The target is arsenate reductase from a Porticoccaceae bacterium, and the binder is a nanobody numbered sequentially along its chain.

Target sequence: MTTIIYGINNCDSVQKAKRWLVENQIDFSFHDFRKDGLEHKLVLRWVGKIQWDLLLNRRGTTWRGIDQKIKNDIDGATIVNFLCDHPTVIKRPVLEHGDLLLVGFNEIDYMQLFK

Starting nanobody: QVQLVESGGGSVQAGGSLRLSCAASGNIDEILAYGWFRQAPGKEREGVAALLTINGRTYYADSVKGRFTVSLDNAKNTVYLQMNSLKPEDTALYYCAAARGVSFSGILDAKQYQYWGQGTQVTVSA

Computed backbone of the complex, before any changes:
């Protein structure tokens, strides 16, 4: 079963997640979606696994800088394009383990998934 | 894309030392492991040493434990292999490799590594 972590390498929560996985000897790979890009098919897979609004970091400067008209138009039909256009609004990290998806780093959630 | 360039190979008498360098460039922030591999004529490529980038932990083949040391200089993005007490059987083409994933059981398995240098020759005479 493959484990993939997605995010931006210099993000504190992404570094914490990577460190936790290494310390617990969990095999994984890392995808930096700012540097490697963010394909539509990947985002489609995520929104098939989790309610899409749970992926949004509404507290960050990226979110605050987006036009309110654009934010009002976000729905199930537009979310994939929106996330691909603004990848830094995505909560980090996204962890994909088989069919399961975790958003953000929470040590209890990680222990529960891998124990 | 990740580029790896090895240097520091050469000829040395048994008991001598060499230090190999591997300069890494490109999208290196995503690299989770660096490895050193070697291939002697007529043999398969074998893992020699590996280093995890997140915590600096190192791994060694039994044949080189206590003699070889792998290290990483993050400021220079350069991986080193310090080879001491060299033996004729260490004669090989040495490759630097990098991986975007970690498999702990396969950390010395060439199949885990996606990026490779061209290699640098080490020759140890009796």
């Amino acid at each position: 079963m493959t484990t993939i972590i997605y995010g931006i390498n210099n993000c504190d929560s992404v570094q914490k997640a990577k460190r936790w996985l290494v310390e617990n000897q969990i095999d994984f790979s890392f995808h930096d979606f700012r540097k490697d890009g963010l394909e539509h098919k990947l985002v489609l897979r995520w929104v098939g696994k989790i309610q899409w609004d749970l992926l949004l970091n509404r507290r960050g400067t990226t979110w605050r800088g987006i036009d309110q008209k654009i934010k009002n138009d976000i729905d199930g039909a537009t979310i994939v394009n929106f996330l691909c256009d603004h990848p830094t609004v995505i909560k980090r990290p996204v962890l994909e383990h088989g069919d399961l998806l975790l958003v953000g780093f929470n040590e209890i959630d990680y222990m529960q998934l891998f124990k | 894309q990740v580029q790896l360039v090895e240097s520091g190979g050469g000829s040395v008498q048994a008991g001598g030392s060499l230090r190999l360098s591997c300069a890494a460039s490109g999208n290196i922030d995503e690299i989770l492991a660096y490895g050193w591999f070697r291939q002697a004529p007529g043999k398969e490529r074998e893992g020699v040493a590996a280093l995890l980038t997140i915590n600096g932990r190192t791994y060694y083949a039994d044949s080189v434990k206590g003699r070889f040391t792998v290290s990483l200089d993050n400021a220079k993005n350069t991986v080193y292999l310090q080879m001491n007490s060299l033996k004729p059987e260490d004669t090989a083409l040495y490759y630097c490799a990098a991986a975007r994933g970690v498999s702990f059981s396969g950390i010395l398995d060439a199949k885990q590594y996606q990026y490779w240098g061209q290699g640098t020759q080490v020759t140890v005479s009796a």

The structures and the binding effects described here all come from calculation, and none has been measured.

The first variant has one mutation, valine in place of Ile54 in CDR2. The starting design has no reliable predicted placement on the target, so what Ile54 touches cannot be said. Predicted affinity increases, and the valine is carried forward. In the new model, Val54 lies against the target's Lys18 and Val22, two helix residues. Valine is the smaller of the two nonpolar side chains, and it may simply fit better against this stretch of helix.

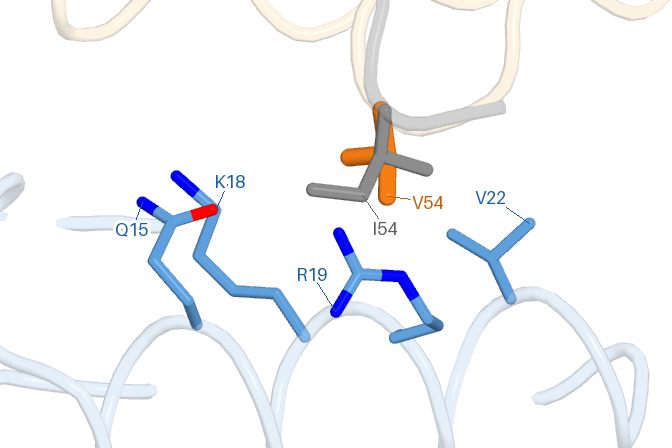
Valine in place of Ile54, with the old side chain in gray, the new one in orange and the target's Gln15, Lys18, Arg19 and Val22 in blue. In every panel, a dashed line is a polar contact in that particular model; the text goes by what most predictions agree on, which may be fewer bonds.

The second variant has two mutations: isoleucine in place of Leu52 in CDR2, and isoleucine in place of Val102 in CDR3. Leu52 makes only slight contact with the target's Val22, while Val102 pairs backbone to backbone with the target's Phe28. With both changes in place, predicted affinity increases again, and both are kept. Ile52 now rests firmly against Val22, and Ile102 keeps its backbone pairing while adding side-chain contact with Phe28. Elsewhere, the binder's Asn27 loses a hydrogen bond to the target's Asp36. The extra nonpolar contact probably outweighs that loss, though the two mutations cannot be credited separately.

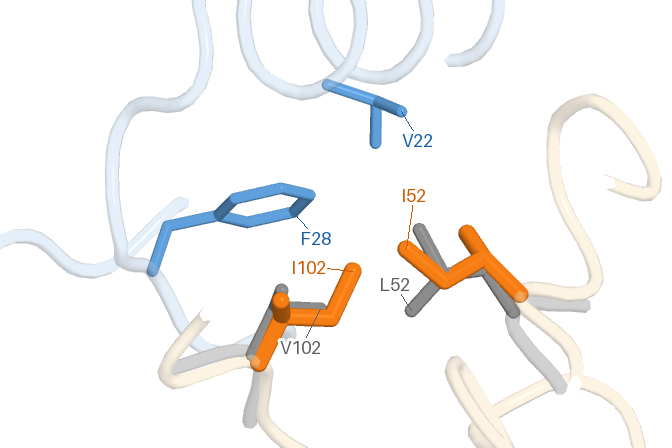
Isoleucine in place of Val102 and of Leu52, shown with the target's Val22 and Phe28.

The next variant puts tryptophan in place of Phe104 in CDR3. Phe104 sits against the target's Val22, Gln25, Ile26 and Asp27, and its backbone hydrogen-bonds to Asp27. This mutation stands alone, and predicted affinity increases, so Trp104 joins the best design so far. The tryptophan still covers Val22, Gln25 and Asp27 and keeps the backbone bond. Its side chain also forms a hydrogen bond to the backbone of Ile26. Phenylalanine has no polar group to offer there, so the likely gain is a large aromatic surface that can also hydrogen-bond.

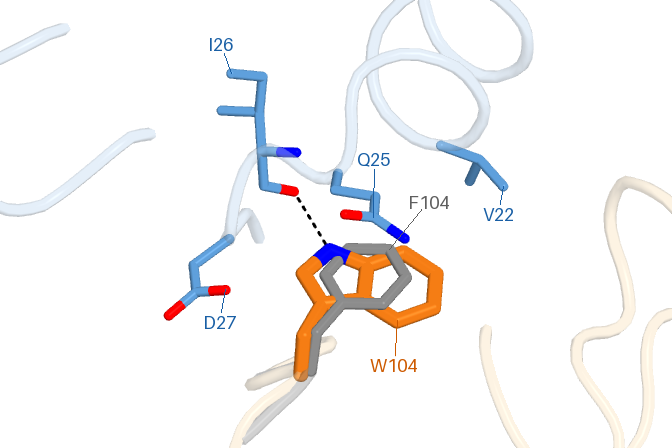
Tryptophan in place of Phe104, shown with the target's Val22, Gln25, Ile26 and Asp27.

Another variant combines phenylalanine in place of Leu32 in CDR1 with glutamine in place of Arg100 in CDR3. Leu32 lies against the target's Phe28, Ser29 and Phe30, and Arg100 pairs with Phe30 through its backbone. Predicted affinity decreases sharply, and neither mutation is kept. The model no longer places the binder reliably, so there are no new contacts to read. The bulkier phenylalanine may not fit where leucine does, but the pair leaves the cause open.

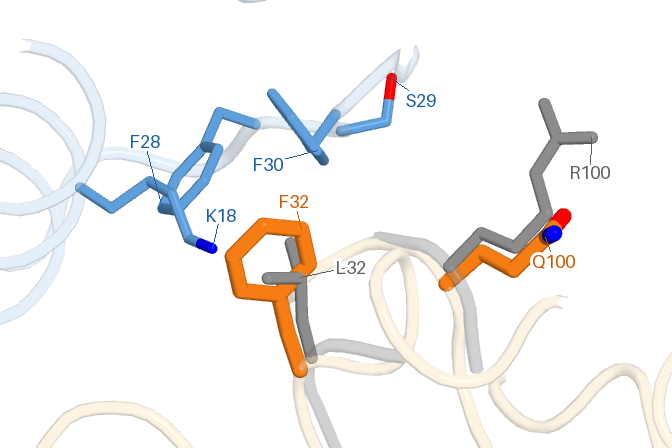
Phenylalanine in place of Leu32 and glutamine in place of Arg100, shown with the target's Lys18, Phe28, Ser29 and Phe30.

Three mutations come together in the following variant: glutamine in place of Asn27 in CDR1, and, in CDR2, valine in place of Ile52 and isoleucine in place of Val54. Asn27 hydrogen-bonds to the target's Asp36, Ile52 sits on Val22, and Val54 covers Lys18, Arg19 and Val22. The result is a decrease in predicted affinity, and the best design so far is unchanged. Gln27 bonds to the backbone of the target's Lys35 instead, while Val52 and Ile54 touch the same residues as their predecessors. The binder's Arg100 gains a salt bridge with Asp36, but Ile102 loses its side-chain contact with Phe28. That lost nonpolar contact may contribute to the decrease.

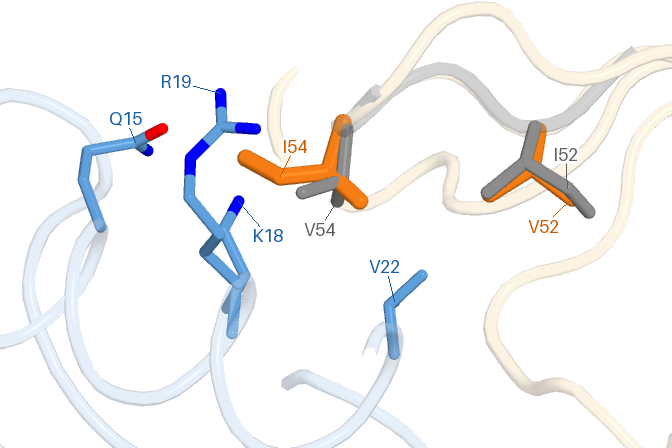
Isoleucine in place of Val54 and valine in place of Ile52, shown with the target's Gln15, Lys18, Arg19 and Val22.

A further variant carries serine in place of Asn55 in CDR2 and glycine in place of Ile102 in CDR3. Asn55 makes slight contact with the target's Val22. Ile102 does more, pairing with Phe28 through its backbone and resting its side chain on the same residue. Predicted affinity drops a long way, so both mutations are dropped. No dependable placement remains from which to read contacts. Glycine has no side chain to lay against Phe28, which is a plausible part of the loss, although the serine cannot be ruled out.

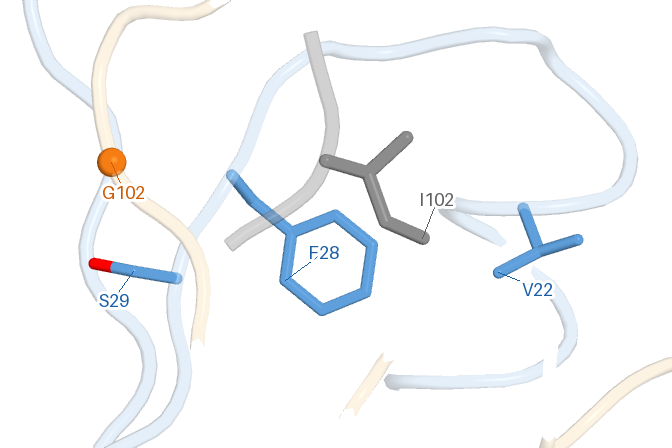
Glycine in place of Ile102, with the variant laid onto the earlier design's pose, beside the target's Val22, Phe28 and Ser29.

The variant after that has serine in place of Asn27, leucine in place of Val54 and valine in place of Ile102. At this point Asn27 bonds to the target's Asp36, Val54 covers Lys18, Arg19 and Val22, and Ile102 holds Phe28 by backbone and side chain. Predicted affinity decreases, and all three changes are set aside. Ser27 has no steady contact, Leu54 touches only Lys18, and Val102 keeps just the backbone pairing. The binder's Ile52 also comes away from Val22, while Arg100 gains a salt bridge with Asp36. Thinner nonpolar contact across CDR2 and CDR3 is a reasonable explanation, shared among the three mutations.

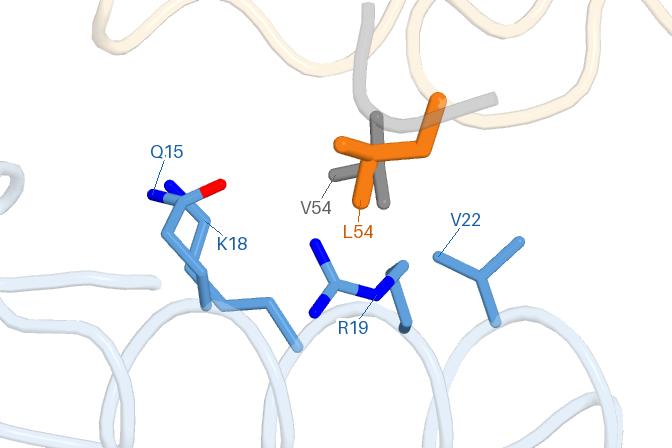
Leucine in place of Val54, shown with the target's Gln15, Lys18, Arg19 and Val22.

Next come aspartate in place of Glu30 in CDR1 and lysine in place of Arg100 in CDR3. Glu30 lies against the target's Asp32 and close to Asp36, both of the same charge as itself, and Arg100 pairs with Phe30 through its backbone. This time predicted affinity increases, and both mutations are carried forward. Asp30 now sits against Asn9 and Phe30, still close to the acidic Asp32 and Asp36, and Lys100 keeps the backbone pairing. The binder's Asn27 loses its bond to Asp36. Since the unfavorable charges remain nearby, the shorter reach of aspartate is a likelier help than its charge, but the lysine may share in the gain.

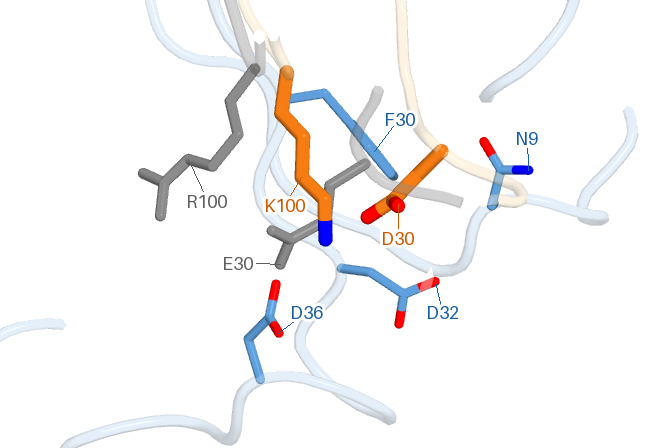
Aspartate in place of Glu30 and lysine in place of Arg100, shown with the target's Asn9, Phe30, Asp32 and Asp36.

Glycine in place of Asn27 and valine in place of Ser103, in CDR1 and CDR3, make up the next variant. Asn27 now has no steady contact with the target, while Ser103 hydrogen-bonds to the target's Asp27. Predicted affinity decreases, and neither change is kept. Gly27 makes slight contact with Lys35, and Val103 lies against Asp27 without a hydrogen bond. Two salt bridges appear, from the binder's Asp30 to Lys35 and from its Lys100 to Asp36, yet they do not rescue the variant. Replacing a polar side chain with a nonpolar one beside a charged aspartate may be part of the cost.

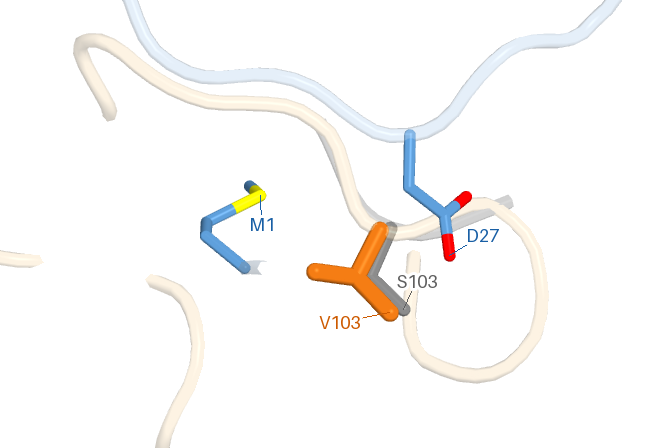
Valine in place of Ser103, shown with the target's Met1 and Asp27.

Two CDR3 mutations follow: tyrosine in place of Gly101 and valine in place of Trp104. Gly101 makes light contact with the target's Phe28 and Ser29. Trp104 covers Val22, Gln25, Ile26 and Asp27, with a side-chain hydrogen bond to the backbone of Ile26 and a backbone bond to Asp27. There is a large decrease in predicted affinity, and the best design so far stands. Neither new residue can be placed with confidence. Valine is much smaller than tryptophan and cannot form its side-chain hydrogen bond, which probably hurts, but the tyrosine may hurt as well.

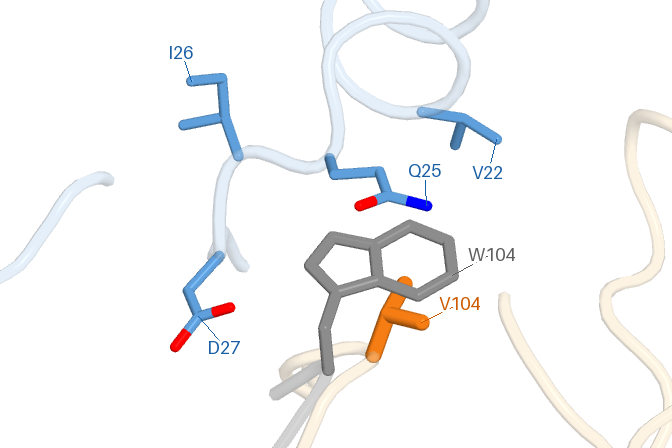
Valine in place of Trp104, with the variant laid onto the earlier design's pose, beside the target's Val22, Gln25, Ile26 and Asp27.

The same loop takes threonine in place of Gly101 and tyrosine in place of Ile102 in another variant. Gly101 again has only its light contact with Phe28 and Ser29, and Ile102 holds Phe28 by backbone and side chain. Predicted affinity falls steeply, and both mutations are discarded. Thr101 rests on Ser29, and Tyr102 reaches Val22, Ile26 and Phe28 while keeping its backbone pairing. Those contacts come with losses: Trp104 gives up Val22 and its bond to the backbone of Ile26, and Lys100 no longer pairs with Phe30. The added bulk may be crowding Trp104 out of its place.

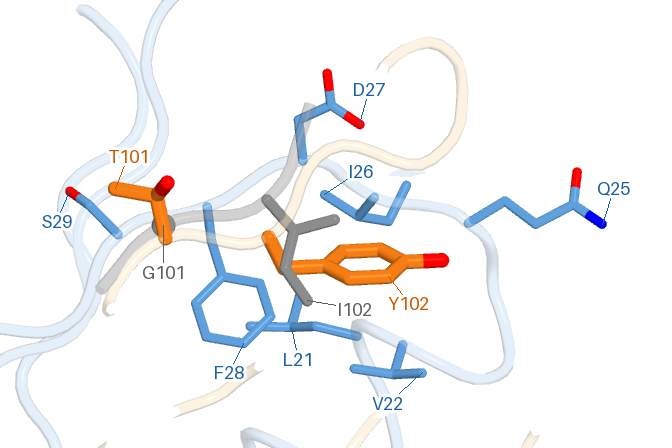
Tyrosine in place of Ile102 and threonine in place of Gly101, shown with the target's Leu21, Val22, Gln25, Ile26, Asp27, Phe28 and Ser29.

One variant changes three residues at or beyond the edge of the interface: lysine in place of Arg57 in CDR2, and, in CDR3, serine in place of Lys111 and lysine in place of Gln112. Arg57 makes slight contact with the target's Gln25, and the other two have no steady contact. Predicted affinity increases, and all three mutations are kept. None of the new residues touches the target steadily, so the contacts do not explain the gain.

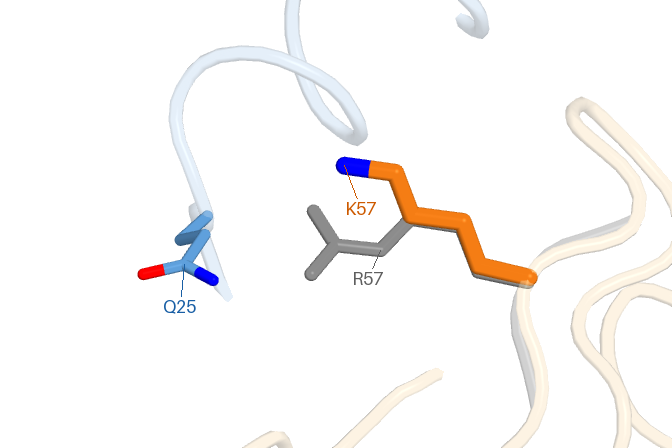
Lysine in place of Arg57, shown with the target's Gln25.

Asparagine in place of Asp30 is paired in the next variant with leucine in place of Ile102. Asp30 lies against Asn9 and Phe30, close to the like-charged Asp32 and Asp36, and Ile102 has its usual two-part hold on Phe28. Predicted affinity decreases, and neither mutation is carried forward. Asn30 keeps Phe30, loses Asn9 and gains a hydrogen bond to Asp36, while Leu102 makes the same contacts as isoleucine. Removing a like charge might be expected to help, so the contacts at these two positions give no clear reason for the decrease.

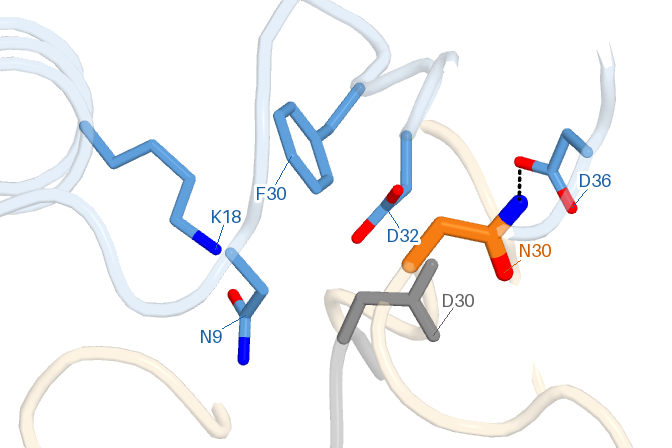
Asparagine in place of Asp30, shown with the target's Asn9, Lys18, Phe30, Asp32 and Asp36.

In another variant, valine replaces Leu32 and isoleucine replaces Val54. Leu32 rests on the target's Phe28, and Val54 on Lys18, Arg19 and Val22. The pair lowers predicted affinity and is not kept. Ile54 touches the same three residues as valine, but Val32 makes only faint contact with Lys18 and Phe28. The shorter side chain at position 32 probably gives up useful nonpolar contact, though Ile54 could also contribute.

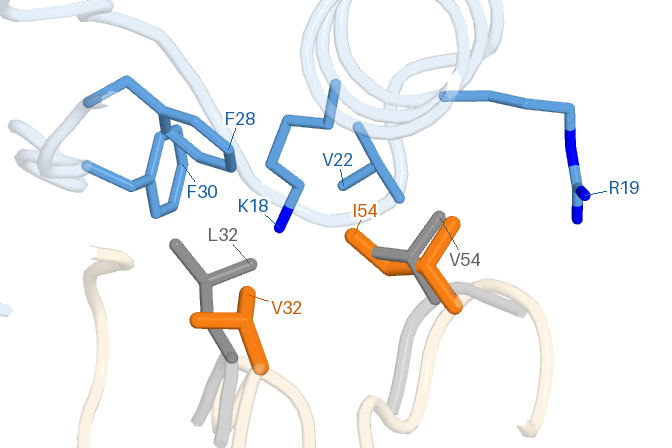
Isoleucine in place of Val54 and valine in place of Leu32, shown with the target's Lys18, Arg19, Val22, Phe28 and Phe30.

The next variant has isoleucine in place of Asp29 in CDR1 and alanine in place of Gly101 in CDR3. Asp29 forms a salt bridge with the target's Lys35 and a backbone hydrogen bond to Asn9, while Gly101 grazes Phe28 and Ser29. Predicted affinity decreases, and the best design so far is retained. Ile29 lies against Asn9, Asp32 and Lys35, and Ala101 rests on Ser29, but Lys100 loses its backbone pairing with Phe30. An uncharged isoleucine cannot replace the salt bridge to Lys35, a likely part of the loss.

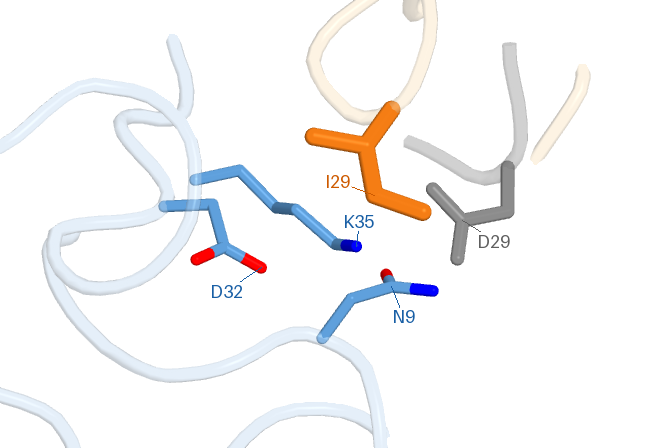
Isoleucine in place of Asp29, shown with the target's Asn9, Asp32 and Lys35.

Serine in place of Asn55 returns in the following variant, now alongside methionine in place of Ser103. Asn55 has slight contact with Val22, and Ser103 has slight contact with the target's Asp27. Predicted affinity decreases by a large margin, and both mutations are rejected. Ser55 touches Val22 as lightly as asparagine does, while Met103 lies more fully against Asp27. A bulky nonpolar side chain is a poor match for a charged one, but that alone hardly accounts for so large a loss.

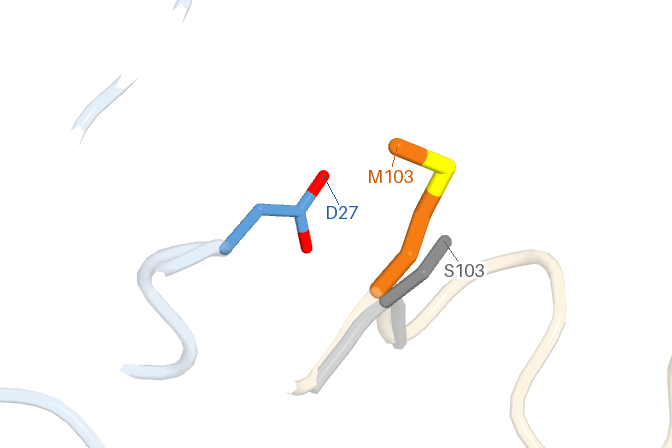
Methionine in place of Ser103, shown with the target's Asp27.

The last variant has a single mutation, serine in place of Trp104. The tryptophan covers Val22, Gln25, Ile26 and Asp27, bonds through its side chain to the backbone of Ile26, and bonds through its own backbone to Asp27. Predicted affinity decreases greatly, and here the loss belongs to this position alone. Ser104 keeps the backbone bond and adds a side-chain hydrogen bond to Asp27, but the broad contact is gone. One small polar contact evidently does not make up for the lost aromatic surface in the model.

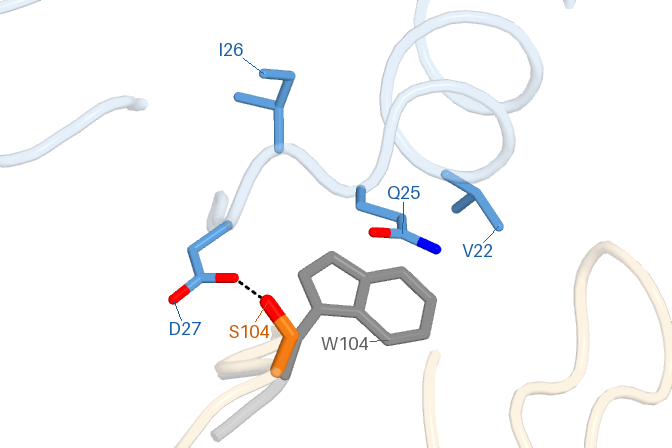
Serine in place of Trp104, shown with the target's Val22, Gln25, Ile26 and Asp27.

The best design overall is therefore the one that gained Lys57, Ser111 and Lys112, on top of Ile52, Val54, Ile102, Trp104, Asp30 and Lys100. Its predicted affinity is far higher than that of the starting design, and its modelled placement is confident.

Final nanobody: QVQLVESGGGSVQAGGSLRLSCAASGNIDDILAYGWFRQAPGKEREGVAALITVNGKTYYADSVKGRFTVSLDNAKNTVYLQMNSLKPEDTALYYCAAAKGISWSGILDASKYQYWGQGTQVTVSA

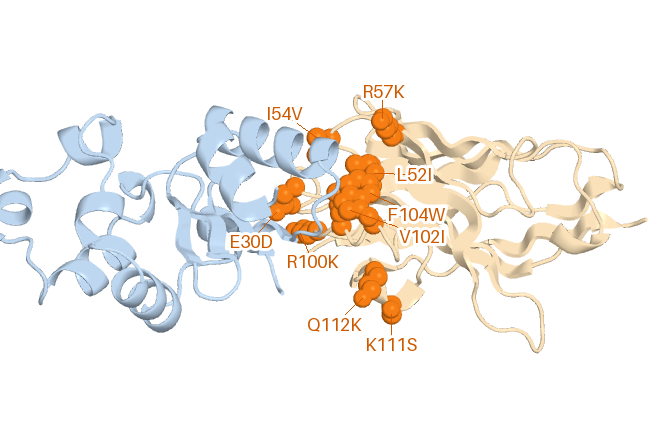
The whole final complex, with the target in pale blue, the binder in pale orange and the side chains that differ from the start as orange spheres.

What this target wants from a binder, so far as the predictions go, is a nonpolar core in CDR2 and CDR3 with a large aromatic residue at its center. Position 104 is the clearest case: tryptophan improves on phenylalanine by itself, serine by itself is much worse, and valine fails in a pair. The predictions favor keeping a side chain here that can both cover Val22 through Asp27 and hydrogen-bond to the backbone of Ile26.

Around it, the predictions favor compact, branched nonpolar side chains. Valine at 54 beats isoleucine on its own in the starting design, and isoleucine and leucine there appear later only in losing combinations. Isoleucine suits 52, against Val22, and 102, against Phe28. At 102, glycine, valine, leucine and tyrosine all sit in losing combinations, so both too little and too much bulk look risky. Leucine at 32 also rests on Phe28, and neither phenylalanine nor valine does well there, again in company.

In CDR1, an acid at 29 can pair with Lys35, and aspartate at 30 is favored over glutamate and asparagine in the combinations tried, despite the target's acidic Asp32 and Asp36 nearby. Position 100 matters mainly for its backbone pairing with Phe30. Lysine is compatible with it, while glutamine appears only in a failed pair.

The predictions also advise against adding a side chain at Gly101 or a nonpolar one at Ser103, and they give no support for changing Asn27 or Asn55. These cautions all rest on combined mutations, so single changes at those positions would be the most informative thing to model next. The gain from positions 57, 111 and 112 is worth keeping, but it remains unexplained and offers no rule to carry elsewhere.